The binder covered a largely β-strand surface of a DUF4468 domain-containing protein from Ignavibacteria. Tyrosines lined these strands, flanked by an acidic loop and by a stretch running from serines through a proline to a leucine.

Target sequence: MKTFFSLFFFATLAFAQSENWIPVYSDEDKSAYINVTGLNAYQEGDIFVWIQEEYSNALQMEEIDEKIYKVKSYYMISKELKRYSLLDVIYYDEDSNVVKSYSYEHKYDKPEFKYSSPILKNTDMEKILAKCLEVIGNTKP

Starting minibinder: MSEEEIEKEVEKLFSFLINPIRNLTKEQLEQLYEEIKDLPEERIVNMAENMGGLQAGIQLFIASIKDEKDKEKIMKRGAKKFLKEIERRIKE

The predicted pose of the binder on its target:
């Protein structure tokens, strides 16, 4: 009983502490946030950040039978190279139940393949990087 | 899979690949094309998944294809169609 209660308690506390989402962009179809808790510990190297998108209307994805209202994604970002990789994705229904998740294998045989995608000018990922850097800059002395 | 079935899956993959880039400007498409035109097809598909972010679902689609040889054919043909379409849009 106590051990099980402690696991619930830790999950609740971790969830509350890991739930420090700030907005990055939105439109009438969706709102996007980044979790800044992990950014508070950033010192150097790649930026690792969770992004959450919430949709006004359910996404209908062919490979998922359930209606999806929220998606969380975990990104690895190089601020120096302006490139990134998607590491994990979690799909949620309207009640925030996990419907599906996928972890991308992050194998590369050459250093240039460590980051799968460029950050293009005037894109959502450019906004995400900018917000991450803003948060990182505010937390450093 | 038959060739007819493979081509249907290629069209589906192409549809998934195009969706993340459908609203890019010509300048953004030019930047993207230069980054990917010489990449292996698997890397092009992975890049499109990353660019589509939370709505892409490309890897979920790819995982649904059981035969590895069919998967390879579908990825190659889909990536080739994708590159040709980007090139076409740059020329518009």

All structures and effects on binding described here were computational estimates, untested by experiment. At each step a script changed the parent, the best design so far, and the variant was compared with it.

## Step 1: positions 50 and 77

N50S + R77E left the ranking about level, and the parent stayed. Like Asn50, the binder's Ser50 hydrogen-bonded with target Tyr84 and Leu86. The shorter side chain packed less widely but added a bond to target Ser116, plausibly an even trade. Position 77 had no steady target contact either way.

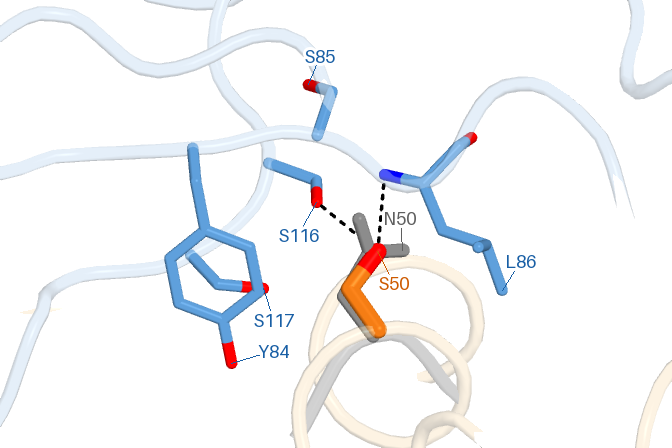
N50S near target Tyr84, Leu86 and Ser116, with the old side chain gray, the new one orange and target residues blue. Each close-up shows one of several predicted models, with close polar atoms joined by dashes; a bond that most other predictions lack is treated as absent in the text.

## Step 2: positions 31 and 49

With Q31R + E49Y, the modelled interface deteriorated. In the binder's helix 2, Arg31 gave up the contact Gln31 had made with target Leu120. In helix 3, Tyr49 still lay against target Tyr104 but lacked the glutamate's hydrogen bond. Either loss could have mattered.

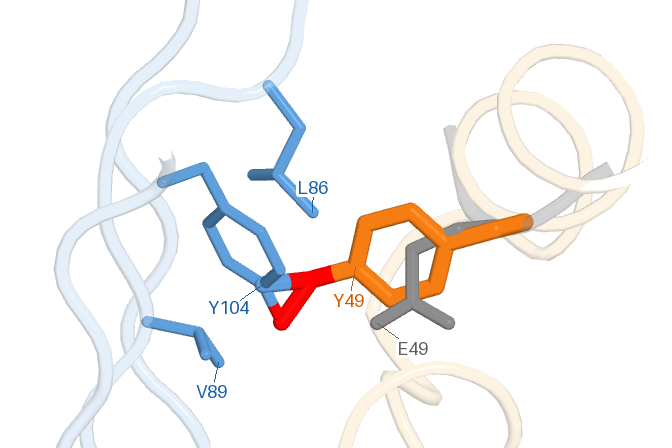
E49Y beside target Leu86, Val89 and Tyr104.

## Step 3: positions 28 and 64

Q28S + S64K ranked much like the parent and was not kept. The binder's Ser28 lost the glutamine's hydrogen bonds to the backbone of target Lys121 and Asn122. Its longer Lys64 bonded to the backbone of target Glu63, perhaps compensating.

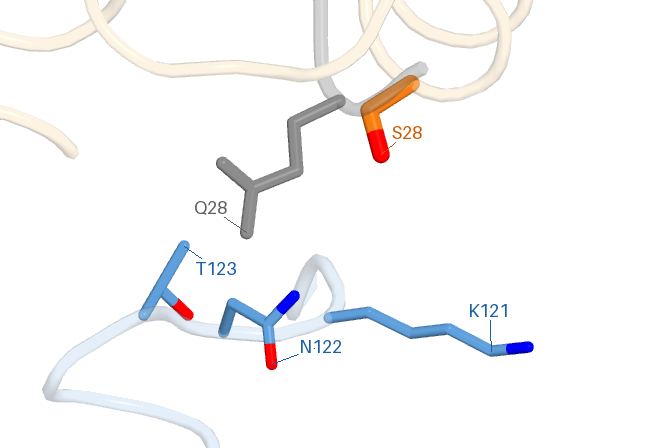
Q28S beside target Lys121, Asn122 and Thr123.

## Step 4: positions 28 and 59

Q28R + Q59K ranked far lower. The binder's Gln28 had bonded to the target's Lys121 loop, and its Gln59 had rested on target Tyr102 and Tyr104. The variant could not be placed reliably, so no new contacts were available to explain the fall.

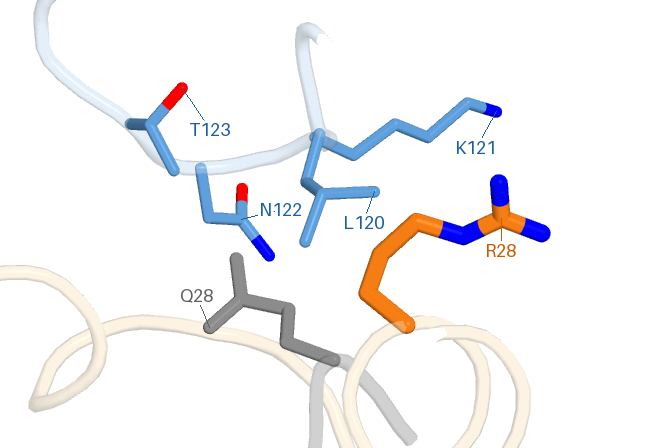
Q28R near target Leu120, Lys121 and Asn122.

## Step 5: positions 54 and 57

L54K + G57N improved the modelled interface and became the parent. In the binder's loop before helix 4, Leu54 had pressed against target Glu53, Val71 and Ser73. Lys54 formed a salt bridge with Glu53 and a backbone hydrogen bond with target Tyr91, while the binder's Asn57 only grazed target Glu62.

Placing a positive charge beside an acid may have helped, despite nearby target Lys30, though neither change was tried alone. Elsewhere, the binder's Gln31 gained bonds to the backbone of target Ile119 and Lys121.

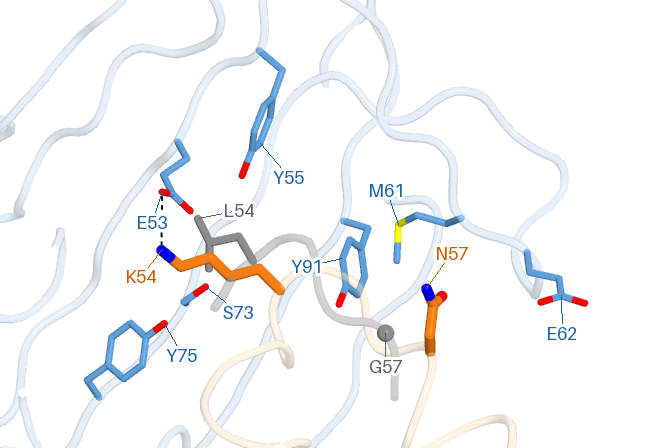
L54K + G57N near target Glu53, Glu62 and Tyr91.

## Step 6: positions 54 and 60

The ranking hardly moved with K54Y + L60M, and the parent stood. The binder's Tyr54 exchanged the salt bridge for packing against target Leu59, Val71 and Tyr91, suggesting that a ring could substitute for the charge. Its Met60 touched target Tyr102 but no longer Glu63.

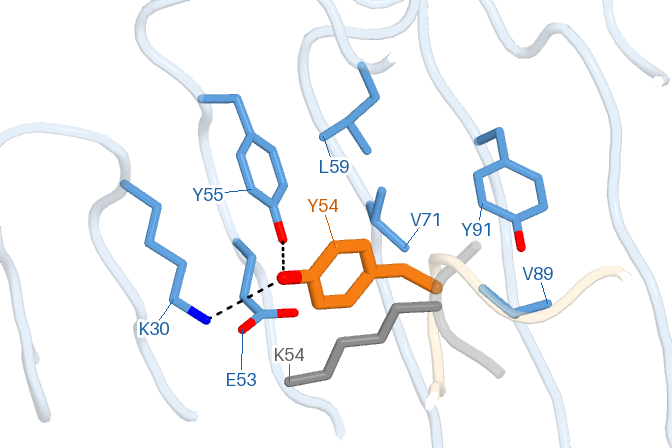
K54Y among target Glu53, Leu59, Val71 and Tyr91.

## Step 7: positions 31 and 50

Q31L + N50D ranked lower. Leucine has no polar side-chain group, and the binder's Leu31 lost both the bonds to the target backbone and the contact with target Leu120. Its Asp50 kept several hydrogen bonds and gained a salt bridge with target Lys107, but the pair still fell short.

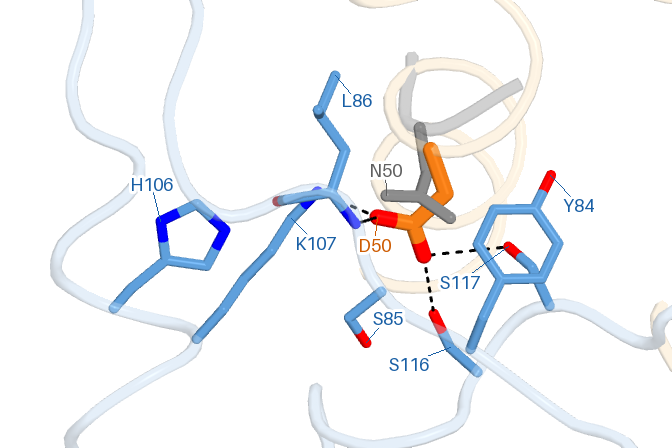
N50D near target Tyr84, Lys107, Ser116 and Ser117.

## Step 8: positions 24 and 35

The modelled interface deteriorated after L24I + E35Y. The binder's Ile24 drew back from target Leu120. Its Tyr35 spread over target Ser116 to Pro118 and bonded to nearby backbone, but could not reproduce Glu35's salt bridge with target Arg83. Broader contact may have been a poor exchange for that charge pair.

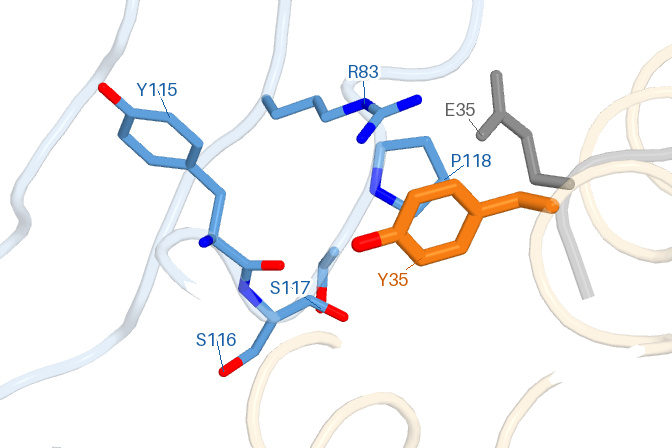
E35Y beside target Arg83, Tyr115, Ser116 and Pro118.

## Step 9: positions 35 and 50

E35M + N50L fell far lower in the ranking, with no dependable binding arrangement. Both changes put hydrophobic side chains at polar binder sites: Glu35 had paired with target Arg83, and Asn50 had bonded to target Tyr84, Leu86 and Ser117. Leaving those partners unsatisfied was a possible cause.

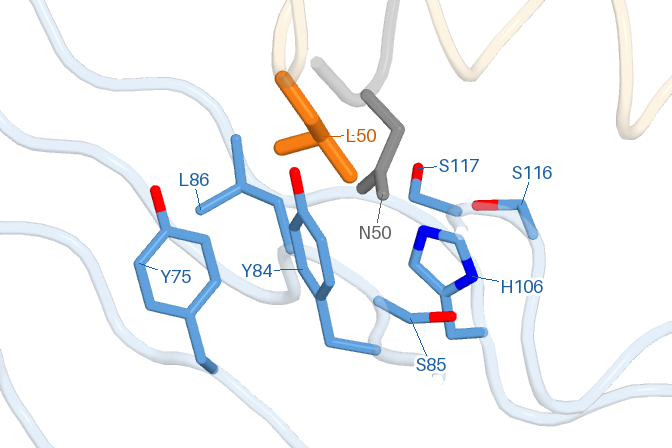
N50L near target Tyr84, Leu86 and Ser117.

## Step 10: positions 28 and 50

Q28E + N50T also ranked far lower, and its placement was uncertain. Unlike the binder's Gln28, a charged glutamate could not donate hydrogen bonds to backbone carbonyls. Threonine branches near the main chain and might have fitted position 50 less well than serine had. Both explanations remained guesses.

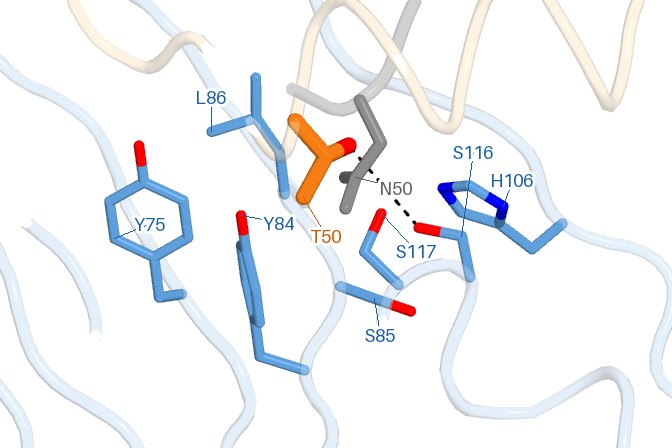
N50T near target Tyr84, Ser85 and Leu86.

## Step 11: positions 24 and 35

Under L24V + E35V, the modelled interface deteriorated sharply and no trustworthy complex emerged. Valine offered less reach than the binder's Leu24 toward target Leu120, and no charge for target Arg83. Every variant lacking Glu35 had ranked lower, though always with a second change.

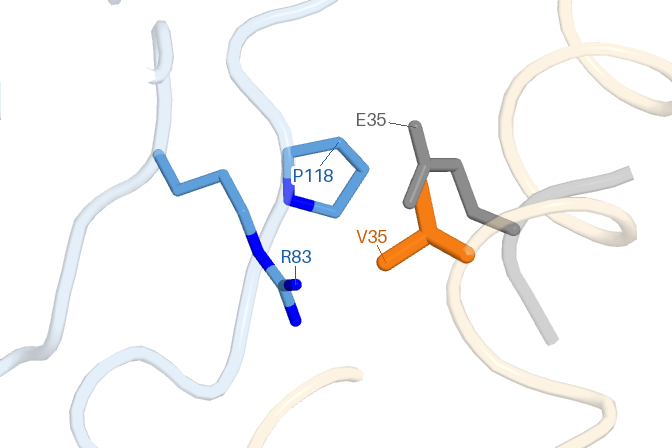
E35V beside target Arg83 and Pro118.

## Step 12: positions 16 and 51

F16S + M51L ranked lower. The binder's Phe16 and Met51 had only brushed the target, as did Leu51, while Ser16 made no steady contact. Direct contacts therefore explained little. The binder's Asn50 lost bonds to target Tyr84 and Ser117, possibly reflecting disturbed packing within the binder.

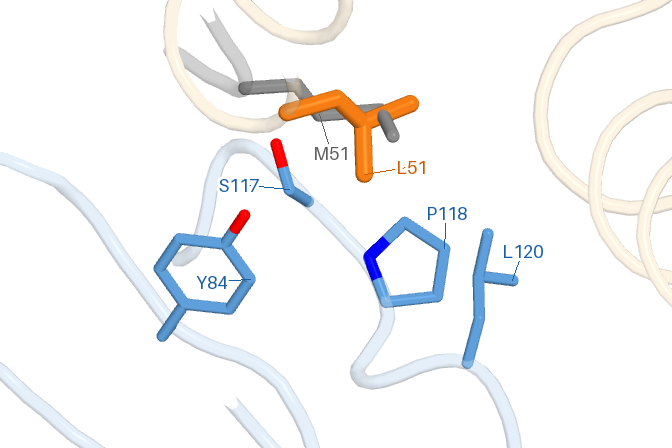
M51L near target Tyr84, Ser117, Pro118 and Leu120.

## Step 13: positions 53 and 60

G53P + L60Q ranked higher and was carried forward. In the binder's loop, Pro53 kept the glycine's backbone bond with target Tyr91, dropped the one with Tyr104 and packed against Val89. Its ring may have both filled space and stiffened the loop. The binder's Gln60 touched target Glu63 and Tyr102 more lightly than leucine had, and its share of the gain was unresolved.

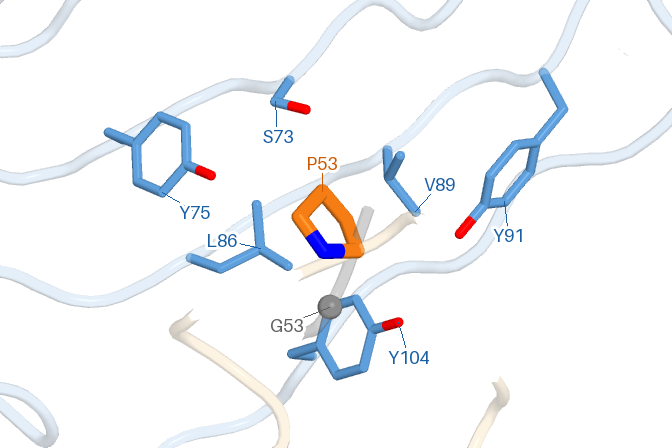
G53P among target Val89, Tyr91 and Tyr104.

## Step 14: positions 32 and 55

L32Y + Q55E made the modelled interface deteriorate greatly, and the binder shifted. Its Tyr32 touched target Leu120 but not Pro118, whereas leucine had reached both. Its Glu55 lost the glutamine's faint contact with target Met61 and Glu62. A bulky ring, or repulsion from the acidic loop, could have caused the movement.

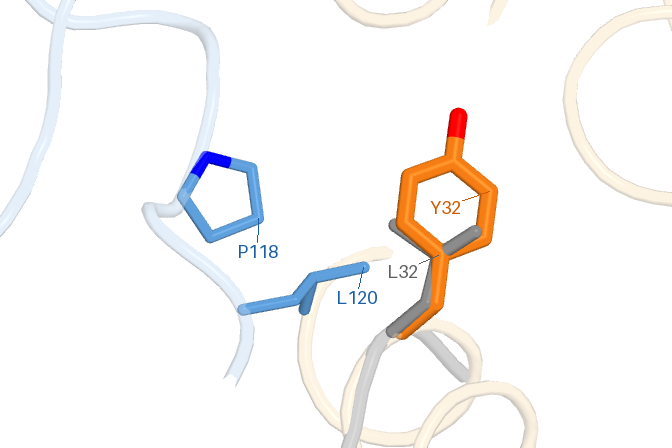
L32Y beside target Pro118 and Leu120.

## Step 15: positions 46 and 59

With N46K + Q59K, the modelled interface improved, giving a new parent. The binder's Lys59 lay against target Tyr102 as well as Tyr104, a setting that suits lysine's long hydrocarbon stem and positive tip. At binder position 46, a light touch moved from target Ser116 to Glu105, where opposite charges may have helped.

Q59K had also appeared in step 4. That cast suspicion on Q28R there, although the parents differed.

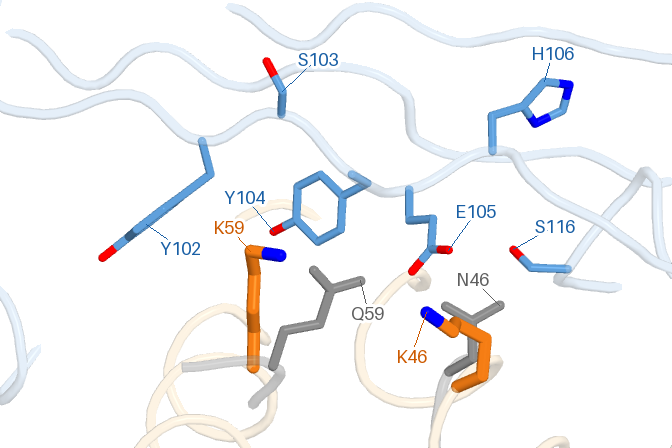
N46K + Q59K near target Tyr102, Tyr104 and Glu105.

## Step 16: positions 31 and 43

Q31I + R43Q ranked lower. The binder's Ile31 retained contact with target Leu120 but could not bond to the backbone of Ile119 and Lys121. Its Gln43 rested on target Phe113 as arginine had, leaving the missing hydrogen bonds as the more visible cost.

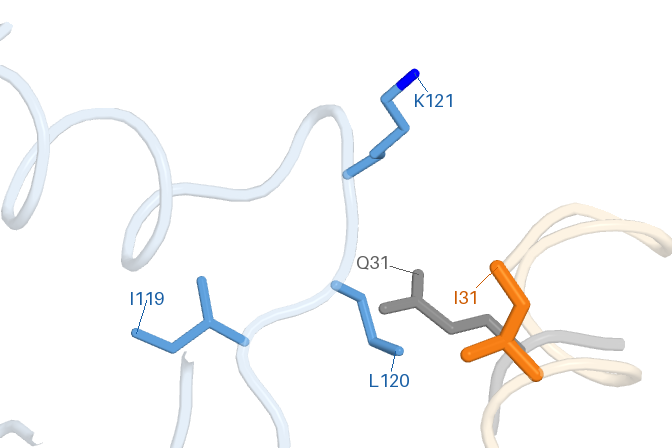
Q31I beside target Ile119, Leu120 and Lys121.

## Step 17: positions 31 and 59

The modelled interface deteriorated with Q31M + K59N. The binder's Met31 likewise kept the packing and lost the hydrogen bonds. Its short Asn59 left target Tyr102 and only skimmed Tyr104. Both changes removed contacts, so neither could be singled out.

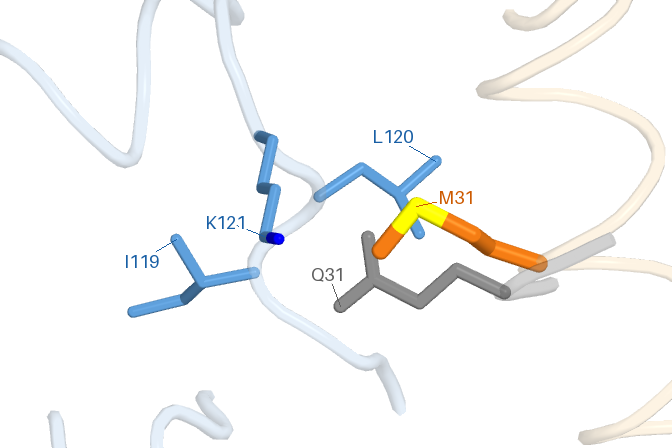
Q31M beside target Ile119, Leu120 and Lys121.

## Step 18: positions 47 and 53

M47L + P53G ranked lower. The binder's Leu47 held on to target Ser117 but lost methionine's contact with Ser116. Its restored Gly53 kept the backbone bond with target Tyr91 but gave up packing against Val71 and Tyr91. This fitted a useful role for proline without isolating it.

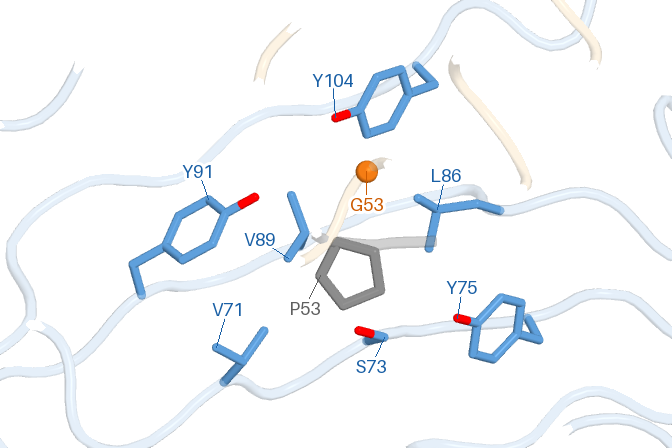
P53G near target Val71, Val89 and Tyr91.

## Step 19: positions 28 and 57

Q28V + N57R ranked far lower. The binder's Val28 traded bonds to the backbone of target Lys121 and Asn122 for contact with Thr123. Its Arg57 packed against target Glu63, lost the backbone bond there and formed no salt bridge. Since Ser28 had been tolerated, lost bonds at position 28 alone seemed an incomplete explanation.

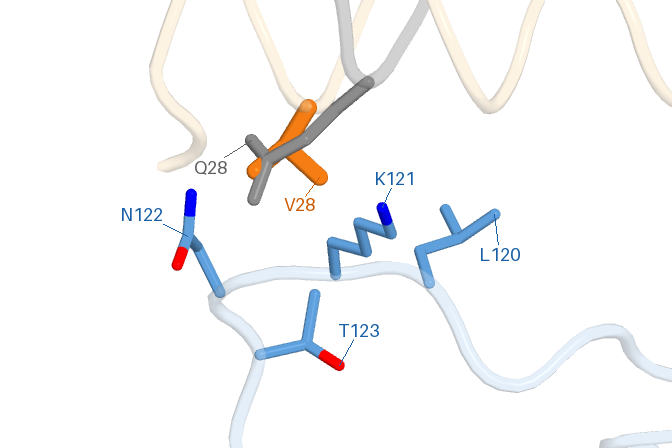
Q28V near target Lys121, Asn122 and Thr123.

## The resulting design

The best design came from step 15 and carried N46K + G53P + L54K + G57N + Q59K + L60Q. It ranked far higher than the start, with a confidently predicted interface.

Final sequence: MSEEEIEKEVEKLFSFLINPIRNLTKEQLEQLYEEIKDLPEERIVKMAENMGPKQANIKQFIASIKDEKDKEKIMKRGAKKFLKEIERRIKE

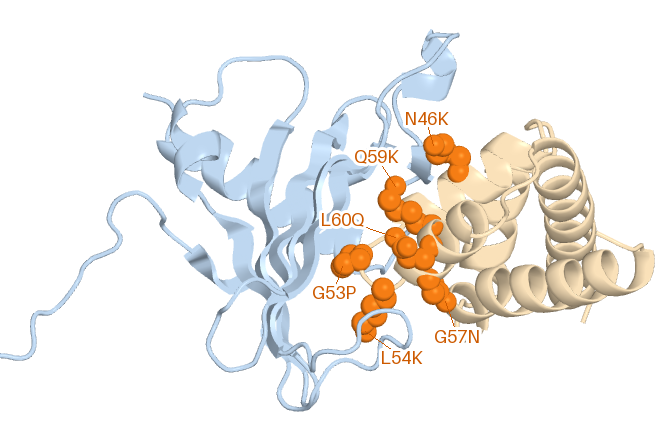
The final complex, with the target pale blue, the binder pale orange and side chains that differ from the start as orange spheres.

## What the predictions favored

Changes came in pairs, so preferences at single positions were inferences. Along the binder's helix 2, the predictions favored Gln28 and Gln31 for bonding to the backbone of the target's Ile119 to Asn122 loop, Leu32 against target Leu120, and Glu35 opposite target Arg83. In helix 3, they favored Met47 along target Ser116 and Ser117, and a small polar residue at 50, asparagine or serine.

Over the target's strands, they favored binder Pro53 against Val71 and Tyr91, and Lys59 across Tyr102 and Tyr104. Binder position 54 accepted lysine or tyrosine. Lys54 ended up packing on target Tyr55 and Leu59 without its earlier salt bridge, so reach may have mattered as much as charge. Binder Asn57 and Gln60 supplied hydrogen bonds to target Glu63 and Tyr102, respectively.

The predictions disfavored variants with arginine, glutamate or valine at binder position 28, any tested replacement of Gln31 or Glu35, or aspartate, leucine or threonine at 50. Above all, they argued against swapping the binder's polar anchors for hydrophobic side chains.